# Shaping an antibody against a ribonuclease P protein

The target is the ribonuclease P protein component from Burkholderiaceae: MGPHAYPKAARLTKTDEFSSVFALRPVRRSRHFVLYVRANGHPQARLGVVIGKKFAKRAVERNLIKRQCRELFRLRQPSLGGRDVLIRLHAKFPRQDVPTVAAFKRICREELSHLFEIATRPLPAPPAPSAPAPTVSAPAAAGGTP

The starting antibody Fv, numbered sequentially along each chain, is: VH: QVQLQESGPGLVAPSQSLSITCTVSGFSLTDYDVNWVRQPPGKGLEWLGMIQAEGYTYYNSALKSRLSISKDNSKSQVFLKMNSLHTDDTARYYCARNKEEFIAYWGQGTTVTVSS VL: DIVLTQSPASLSASVGETVTITCRASGNLYYQVAWYQQKQGKSPQLLVYYADRLEDGVPSRFSGSGSGTQYSLKINSLQPDDFGSYYCQHYDDRTTFGGGTKLEIK

Folding the sequences together gives this model.
């Protein structure tokens, strides 16, 4: 199935892959979600979604968040090429803020749409690295400074 | 205990350059972003720029051509340089650390007066 | 760049009153809004982040609200210690502050 599929290659599935993205600082937090982004060295964008049960106890809520993330990822995939994108739920939704499933969906869509827009922004050029340390040959001692 | 302390020249002549050092303690510059913010006497806060933990910099668009922010992680110091000073660059200058994406910890600030 | 317009620029109110300070933006802020209190001669202090979350140690009489392009800080039951200046902040890759509101307690 062509253009409507969310292919398996676009998913972050391995624990080591999740762990390496978590080693990065977050790019942005919204009221309920955290965005992580890194360059992945491949043409394929990849998506991971992490939802701790303590923040969304009902499977219907967790599945709704995952579905919205996948749809937003799919819609923006041309702009996400070469990136791993991780979305993590980091806060509960207070009952008074989400009295209905429709309210829950609307809040999630608003926050996630914004985070996916942020995920498409140009990555800043990394800071110039310090010159690599010389390999373990002694540098020139007297008169030779780096 | 998170602390930031600014040290600057006090008085600088117009057209010269300003250099201010922010010395931090209680956290590592490899883990947190640090901002520069100024406040002219009797006026509001103006964000100047930020250096991220990873070393990326962001600047106020109106001032970008005159600003440079750098740091030395091993010395726990962040540096602000501003070129081509005008008298309206007279202000109290703060360095301030983020908590997540928002500023939460401020230094006490240092006053810089730009005058002949 | 986002422009923040803060109102009112100054405000006088009595102890025990409720006041509201407004921050309007030139574009959607997506709740990336913080509020700061600055007492005279002191550094700013964080009150609210994510538009409506209270920083630890801030009295519950402070509250933030808003969405889209308009956000507010509300102070219930003003205390003498609440006088000073208040600033909204939008935080994104670049940061913008509002022009400030000077609150005088009568």

The structures and binding effects described here, however believable, are computed rather than measured.

## Light-chain CDR3 and heavy-chain CDR2

Light-chain Asp93 forms salt bridges with target Arg28 and Arg121. How does changing aspartate 93 to leucine affect binding?

It severely erodes predicted binding, and the starting antibody remains the current lead. No reliable bound arrangement emerges, probably because leucine offers the arginines no negative charge.

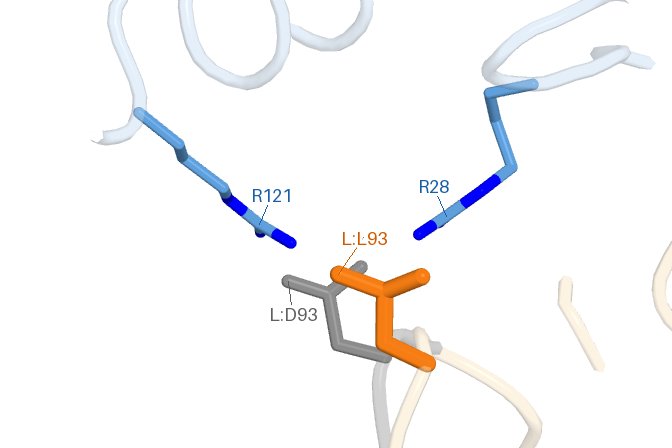
Light-chain aspartate 93 (gray) to leucine (orange), overlaid on the earlier pose, with target Arg28 and Arg121 (blue). Each close-up shows one of several predicted models, with close polar atoms joined by dashes; some don't hold up in repeat predictions, and the text doesn't count them.

Heavy-chain Glu54 lies against target Arg25 and forms a salt bridge with it. Is binding tighter or looser after changing glutamate 54 to glutamine?

Tighter, the prediction says, and this design becomes the current lead. The antibody shifts, and Gln54 hydrogen-bonds to Arg25. A neutral amide may suffice because heavy-chain Asp33 already pairs with that arginine's charge.

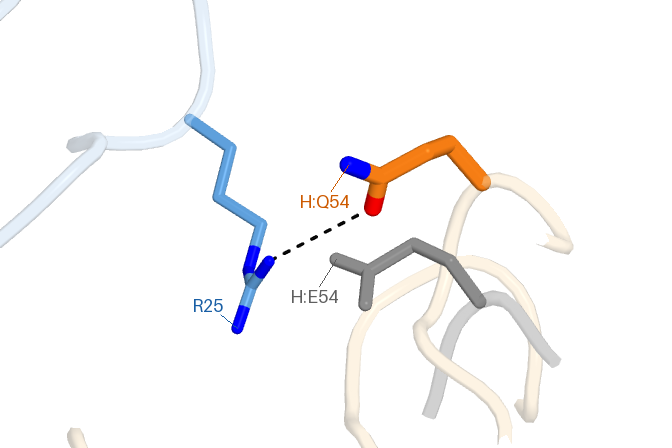
Heavy-chain glutamate 54 to glutamine, with target Arg25.

Light-chain Asp92 makes salt bridges to target Arg28 and Arg121. Is binding diminished by changing aspartate 92 to glutamate?

Yes, predicted binding is diminished, so aspartate stays. Glu92 loses the salt bridges and only grazes Arg28. The charge is unchanged, which suggests that the longer side chain puts it out of position.

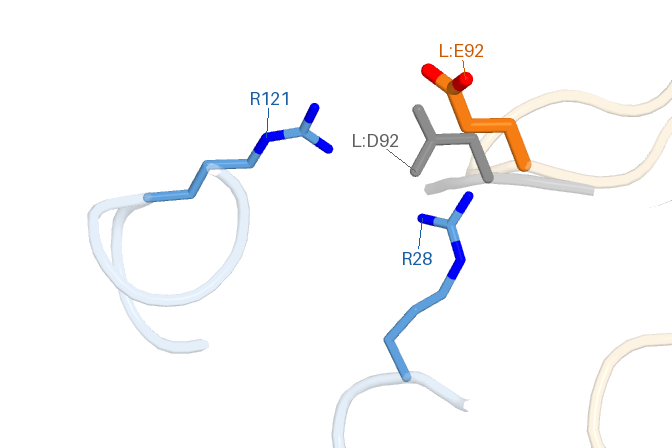
Light-chain aspartate 92 to glutamate, with target Arg28 and Arg121.

Heavy-chain Tyr59, in CDR2, has no lasting contact with the target. What does changing tyrosine 59 to arginine do?

It leaves modelled binding about as it is, and the substitution is not kept. Although the pose moves, arginine finds no steady partner either, which likely explains the indifference.

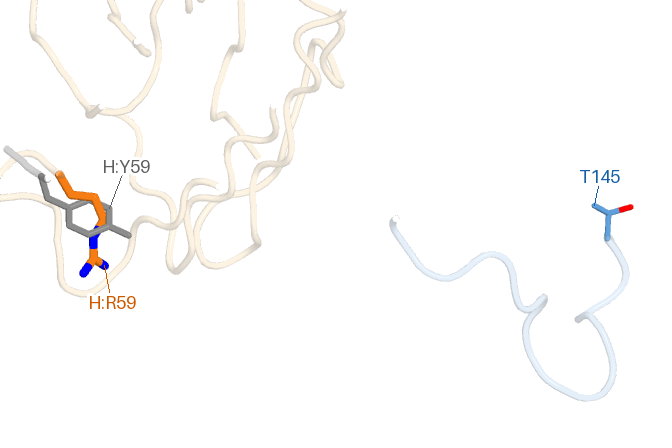
Heavy-chain tyrosine 59 to arginine, with target Thr145.

## Across the light-chain loops

Light-chain Asp52, in CDR2, forms a salt bridge with target Arg31. Does changing aspartate 52 to serine tighten or loosen binding?

Neither, really, in the prediction, and the current lead stands. Serine only brushes Arg31. As the antibody resettles, heavy-chain Glu101 loses its salt bridge to target Arg29, while heavy-chain Gln54 and light-chain Arg53 settle against target Arg25 and Arg31, respectively. These gains may offset the losses.

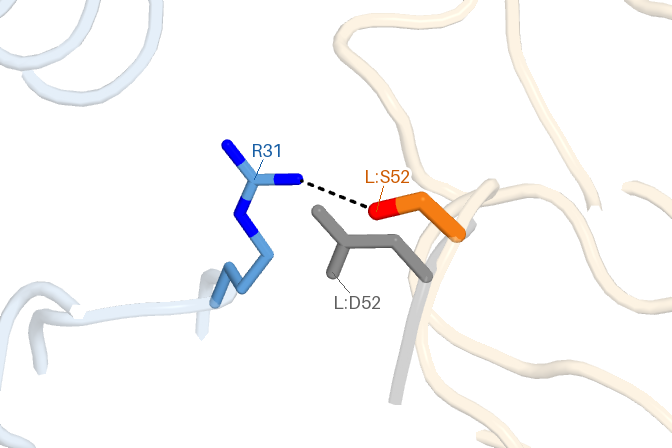
Light-chain aspartate 52 to serine, with target Arg31.

Light-chain Tyr91, in CDR3, makes only glancing contact with target Arg28. Does binding suffer on changing tyrosine 91 to lysine?

No, predicted binding is enhanced, and this design becomes the current lead. Lys91 puts a positive charge near Arg28, which cannot itself explain the gain. The benefit may come from the altered pose. Heavy-chain Ala53 now meets target Arg25, heavy-chain Tyr56 hydrogen-bonds to the backbone of target Ala125, and light-chain Tyr31 hydrogen-bonds to target Glu110, although heavy-chain Glu101 loses its salt bridge to target Arg29.

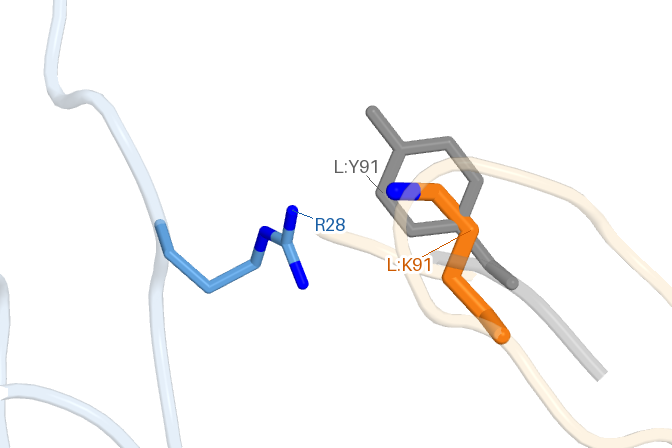
Light-chain tyrosine 91 to lysine, with target Arg28.

Besides making that hydrogen bond, light-chain Tyr31 in CDR1 rests against target Arg31, Glu110 and Glu111. How does binding respond to changing tyrosine 31 to phenylalanine?

Computed binding stays much the same, and tyrosine is retained. Phenylalanine gives up the hydrogen bond and the Glu111 contact but still covers Arg31 and Glu110, so the ring appears to matter more than its hydroxyl.

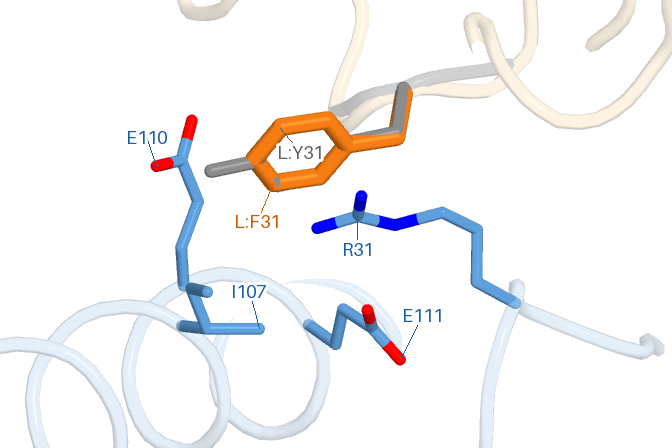
Light-chain tyrosine 31 to phenylalanine, with target Arg31, Ile107, Glu110 and Glu111.

Light-chain Lys91 sits near the like charge of target Arg28. Is binding tighter or looser after changing lysine 91 to isoleucine?

Looser, as modelled, so lysine stays. Isoleucine hardly reaches Arg28, and the pose moves again. Heavy-chain Glu101 regains its salt bridge to target Arg29, but the hydrogen bonds to target Ala125 and Glu110 disappear. This reversal supports the idea that lysine helps through how the whole antibody sits.

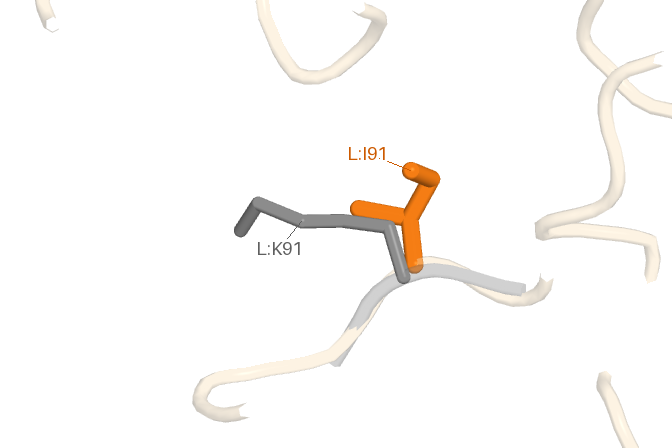
Light-chain lysine 91 to isoleucine, with the earlier antibody overlaid on the new pose and no target residue near enough to draw.

Light-chain Tyr50, in CDR2, lies along target Arg29, Ser30 and Arg31. Is binding diminished by changing tyrosine 50 to glutamine?

Yes, it is predicted to weaken, and the design is set aside. Gln50 hydrogen-bonds to the Arg29 backbone, and heavy-chain Glu100 gains a salt bridge to that arginine. However, the shifted antibody loses its hydrogen bond to target Ala125, and light-chain Tyr31 parts from target Glu110. The broad ring probably provides support that a slim amide cannot.

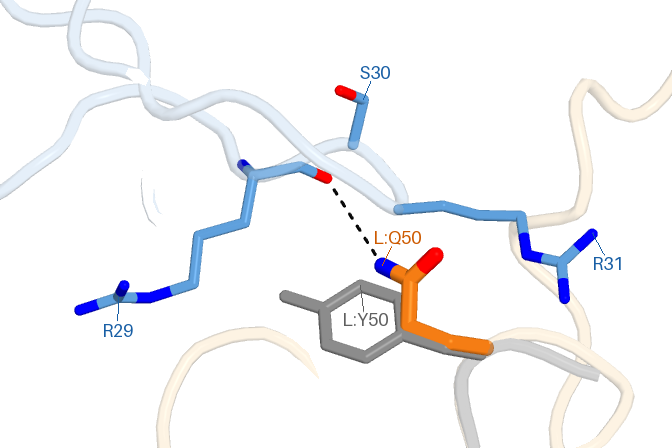
Light-chain tyrosine 50 to glutamine, with target Arg29, Ser30 and Arg31 and the earlier antibody overlaid on the new pose.

Light-chain Asp92 still pairs with target Arg28 and Arg121. What happens on changing aspartate 92 to serine?

Predicted binding erodes sharply, and the current lead is unchanged. Serine only skims Arg28, and in the new pose heavy-chain Gln54 touches target Arg25 without its hydrogen bond. A small neutral hydroxyl seems a poor replacement for the carboxylate.

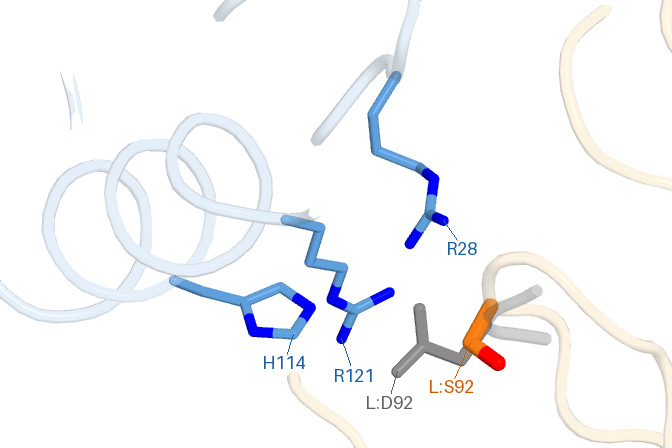
Light-chain aspartate 92 to serine, with target Arg28, His114 and Arg121.

At the same arginine-paired light-chain position, does changing aspartate 92 to tyrosine make binding tighter or looser?

Far looser, by prediction, so aspartate again stays. The antibody cannot be placed on the target with confidence. Taken with glutamate and serine, this suggests that the site needs both negative charge and a short side chain.

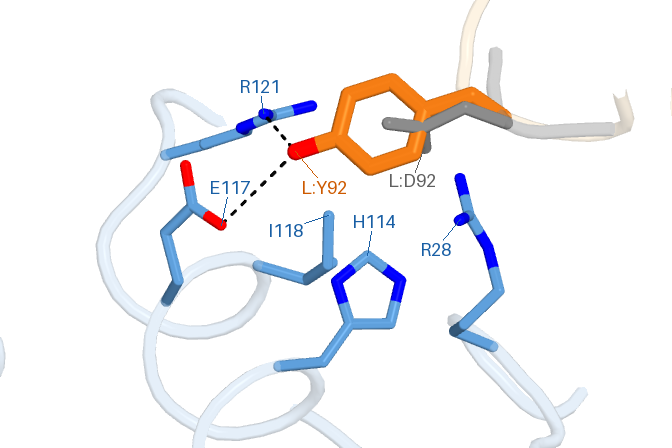
Light-chain aspartate 92 to tyrosine, with target Arg28, His114, Glu117, Ile118 and Arg121.

## Heavy-chain CDR3 and the CDR1 loops

Heavy-chain Glu100, in CDR3, leans on target Arg29, while light-chain Tyr31 contacts target Arg31, Glu110 and Glu111. Is binding diminished by changing glutamate 100 to serine together with tyrosine 31 to tryptophan?

No, modelled binding is enhanced, and both substitutions enter the current lead. Ser100 scarcely meets Arg29, while Trp31 keeps tyrosine's neighbours, loses its hydrogen bond and reaches target Ile107. The pose adjusts, and light-chain Tyr50 hydrogen-bonds to the Arg29 backbone. The larger ring may cover the target's helix better, but neither substitution can be credited alone.

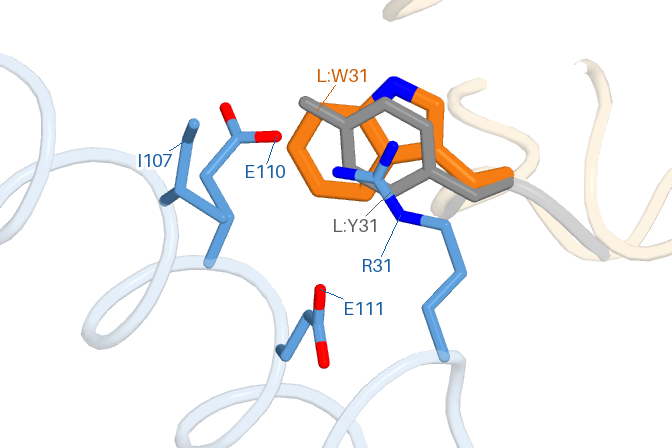
Light-chain tyrosine 31 to tryptophan, with target Arg31, Ile107, Glu110 and Glu111 and the earlier antibody overlaid on the new pose.

Heavy-chain Ser100 now sits at the fringe of target Arg29, and light-chain Trp31 spans target Arg31 and that helix. How does changing serine 100 to glutamine along with tryptophan 31 to aspartate affect binding?

It erodes computed binding, so neither is kept. Gln100 rests against Arg29, while Asp31 forms a salt bridge with target Arg31, which also gains a backbone hydrogen bond with light-chain Tyr50 as the pose moves. Losing the ring's contacts with target Ile107, Glu110 and Glu111 may outweigh these additions, though the two substitutions' effects cannot be separated.

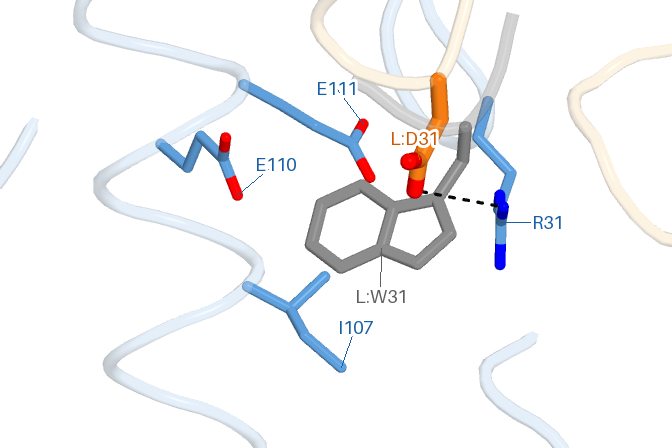
Light-chain tryptophan 31 to aspartate, with target Arg31, Ile107, Glu110 and Glu111.

Heavy-chain Asp31, in CDR1, makes a backbone hydrogen bond to target Arg25. Is binding tighter or looser after changing aspartate 31 to serine?

Neither, really, is the prediction, and aspartate remains. Serine keeps only faint contact with Arg25, but other heavy-chain residues also engage that arginine, perhaps making this bond dispensable.

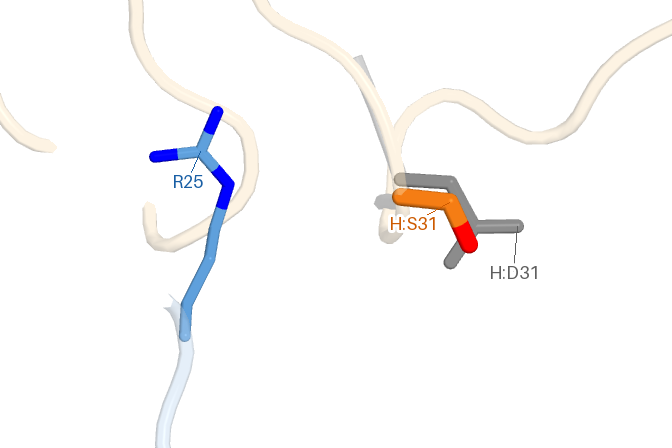
Heavy-chain aspartate 31 to serine, with target Arg25.

Heavy-chain Glu101, in CDR3, nestles against target Arg28 and Arg29, with a salt bridge to the former and a hydrogen bond to the latter's backbone. Is binding diminished by changing glutamate 101 to phenylalanine?

Yes, predicted binding is greatly diminished, and glutamate stays. No trustworthy pose is found. A bulky nonpolar ring can reproduce neither polar interaction, which is the likely cause.

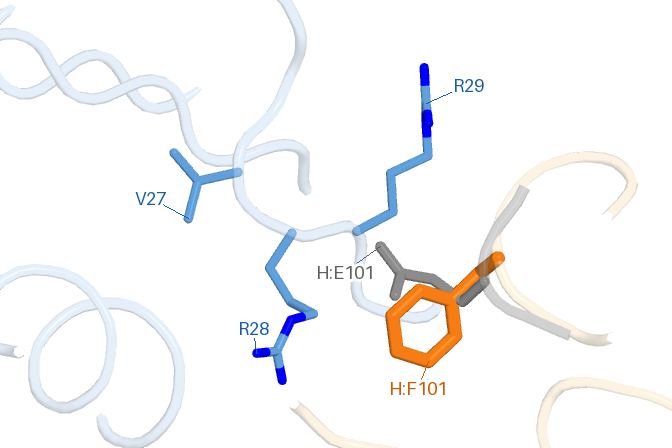
Heavy-chain glutamate 101 to phenylalanine, overlaid on the earlier pose, with target Val27, Arg28 and Arg29.

## The interface as a whole

The best design combines heavy-chain glutamate 54 to glutamine and glutamate 100 to serine with light-chain tyrosine 31 to tryptophan and tyrosine 91 to lysine. It is predicted to bind far better than the starting antibody, through a confidently modelled interface.

Its sequence is: VH: QVQLQESGPGLVAPSQSLSITCTVSGFSLTDYDVNWVRQPPGKGLEWLGMIQAQGYTYYNSALKSRLSISKDNSKSQVFLKMNSLHTDDTARYYCARNKSEFIAYWGQGTTVTVSS VL: DIVLTQSPASLSASVGETVTITCRASGNLYWQVAWYQQKQGKSPQLLVYYADRLEDGVPSRFSGSGSGTQYSLKINSLQPDDFGSYYCQHKDDRTTFGGGTKLEIK

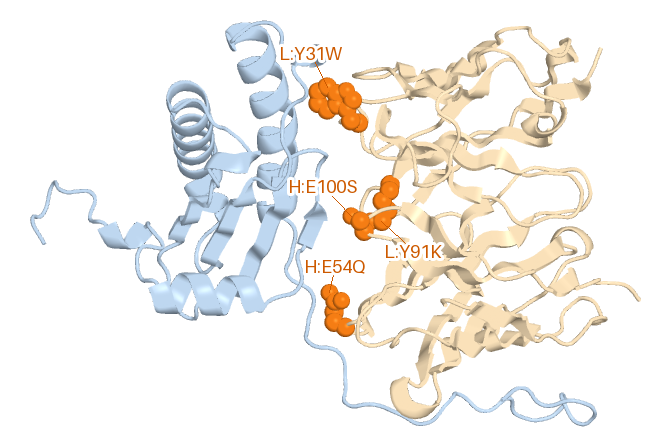
The final complex, with the target pale blue, the antibody pale orange and side chains that differ from the start as orange spheres.

Above all, the predictions favor well-placed acids facing the target's arginines: light-chain Asp92 and Asp93 for Arg28 and Arg121, and heavy-chain Glu101 for Arg28 and the Arg29 backbone. They also favor aromatic rings at light-chain 50, along target residues 29 to 31, and at light-chain 31, where tryptophan fares best when accompanied by heavy-chain Ser100. Neutral glutamine suits heavy-chain 54, and lysine suits light-chain 91, apparently through its effect on the pose.

Not every acid is needed, since heavy-chain 31 and light-chain 52 each accept serine with little predicted effect. The changes to avoid, on these predictions, are removing the charges around target Arg28, lengthening light-chain Asp92 even with its charge intact, and trading the light-chain rings at 31 and 50 for smaller polar side chains.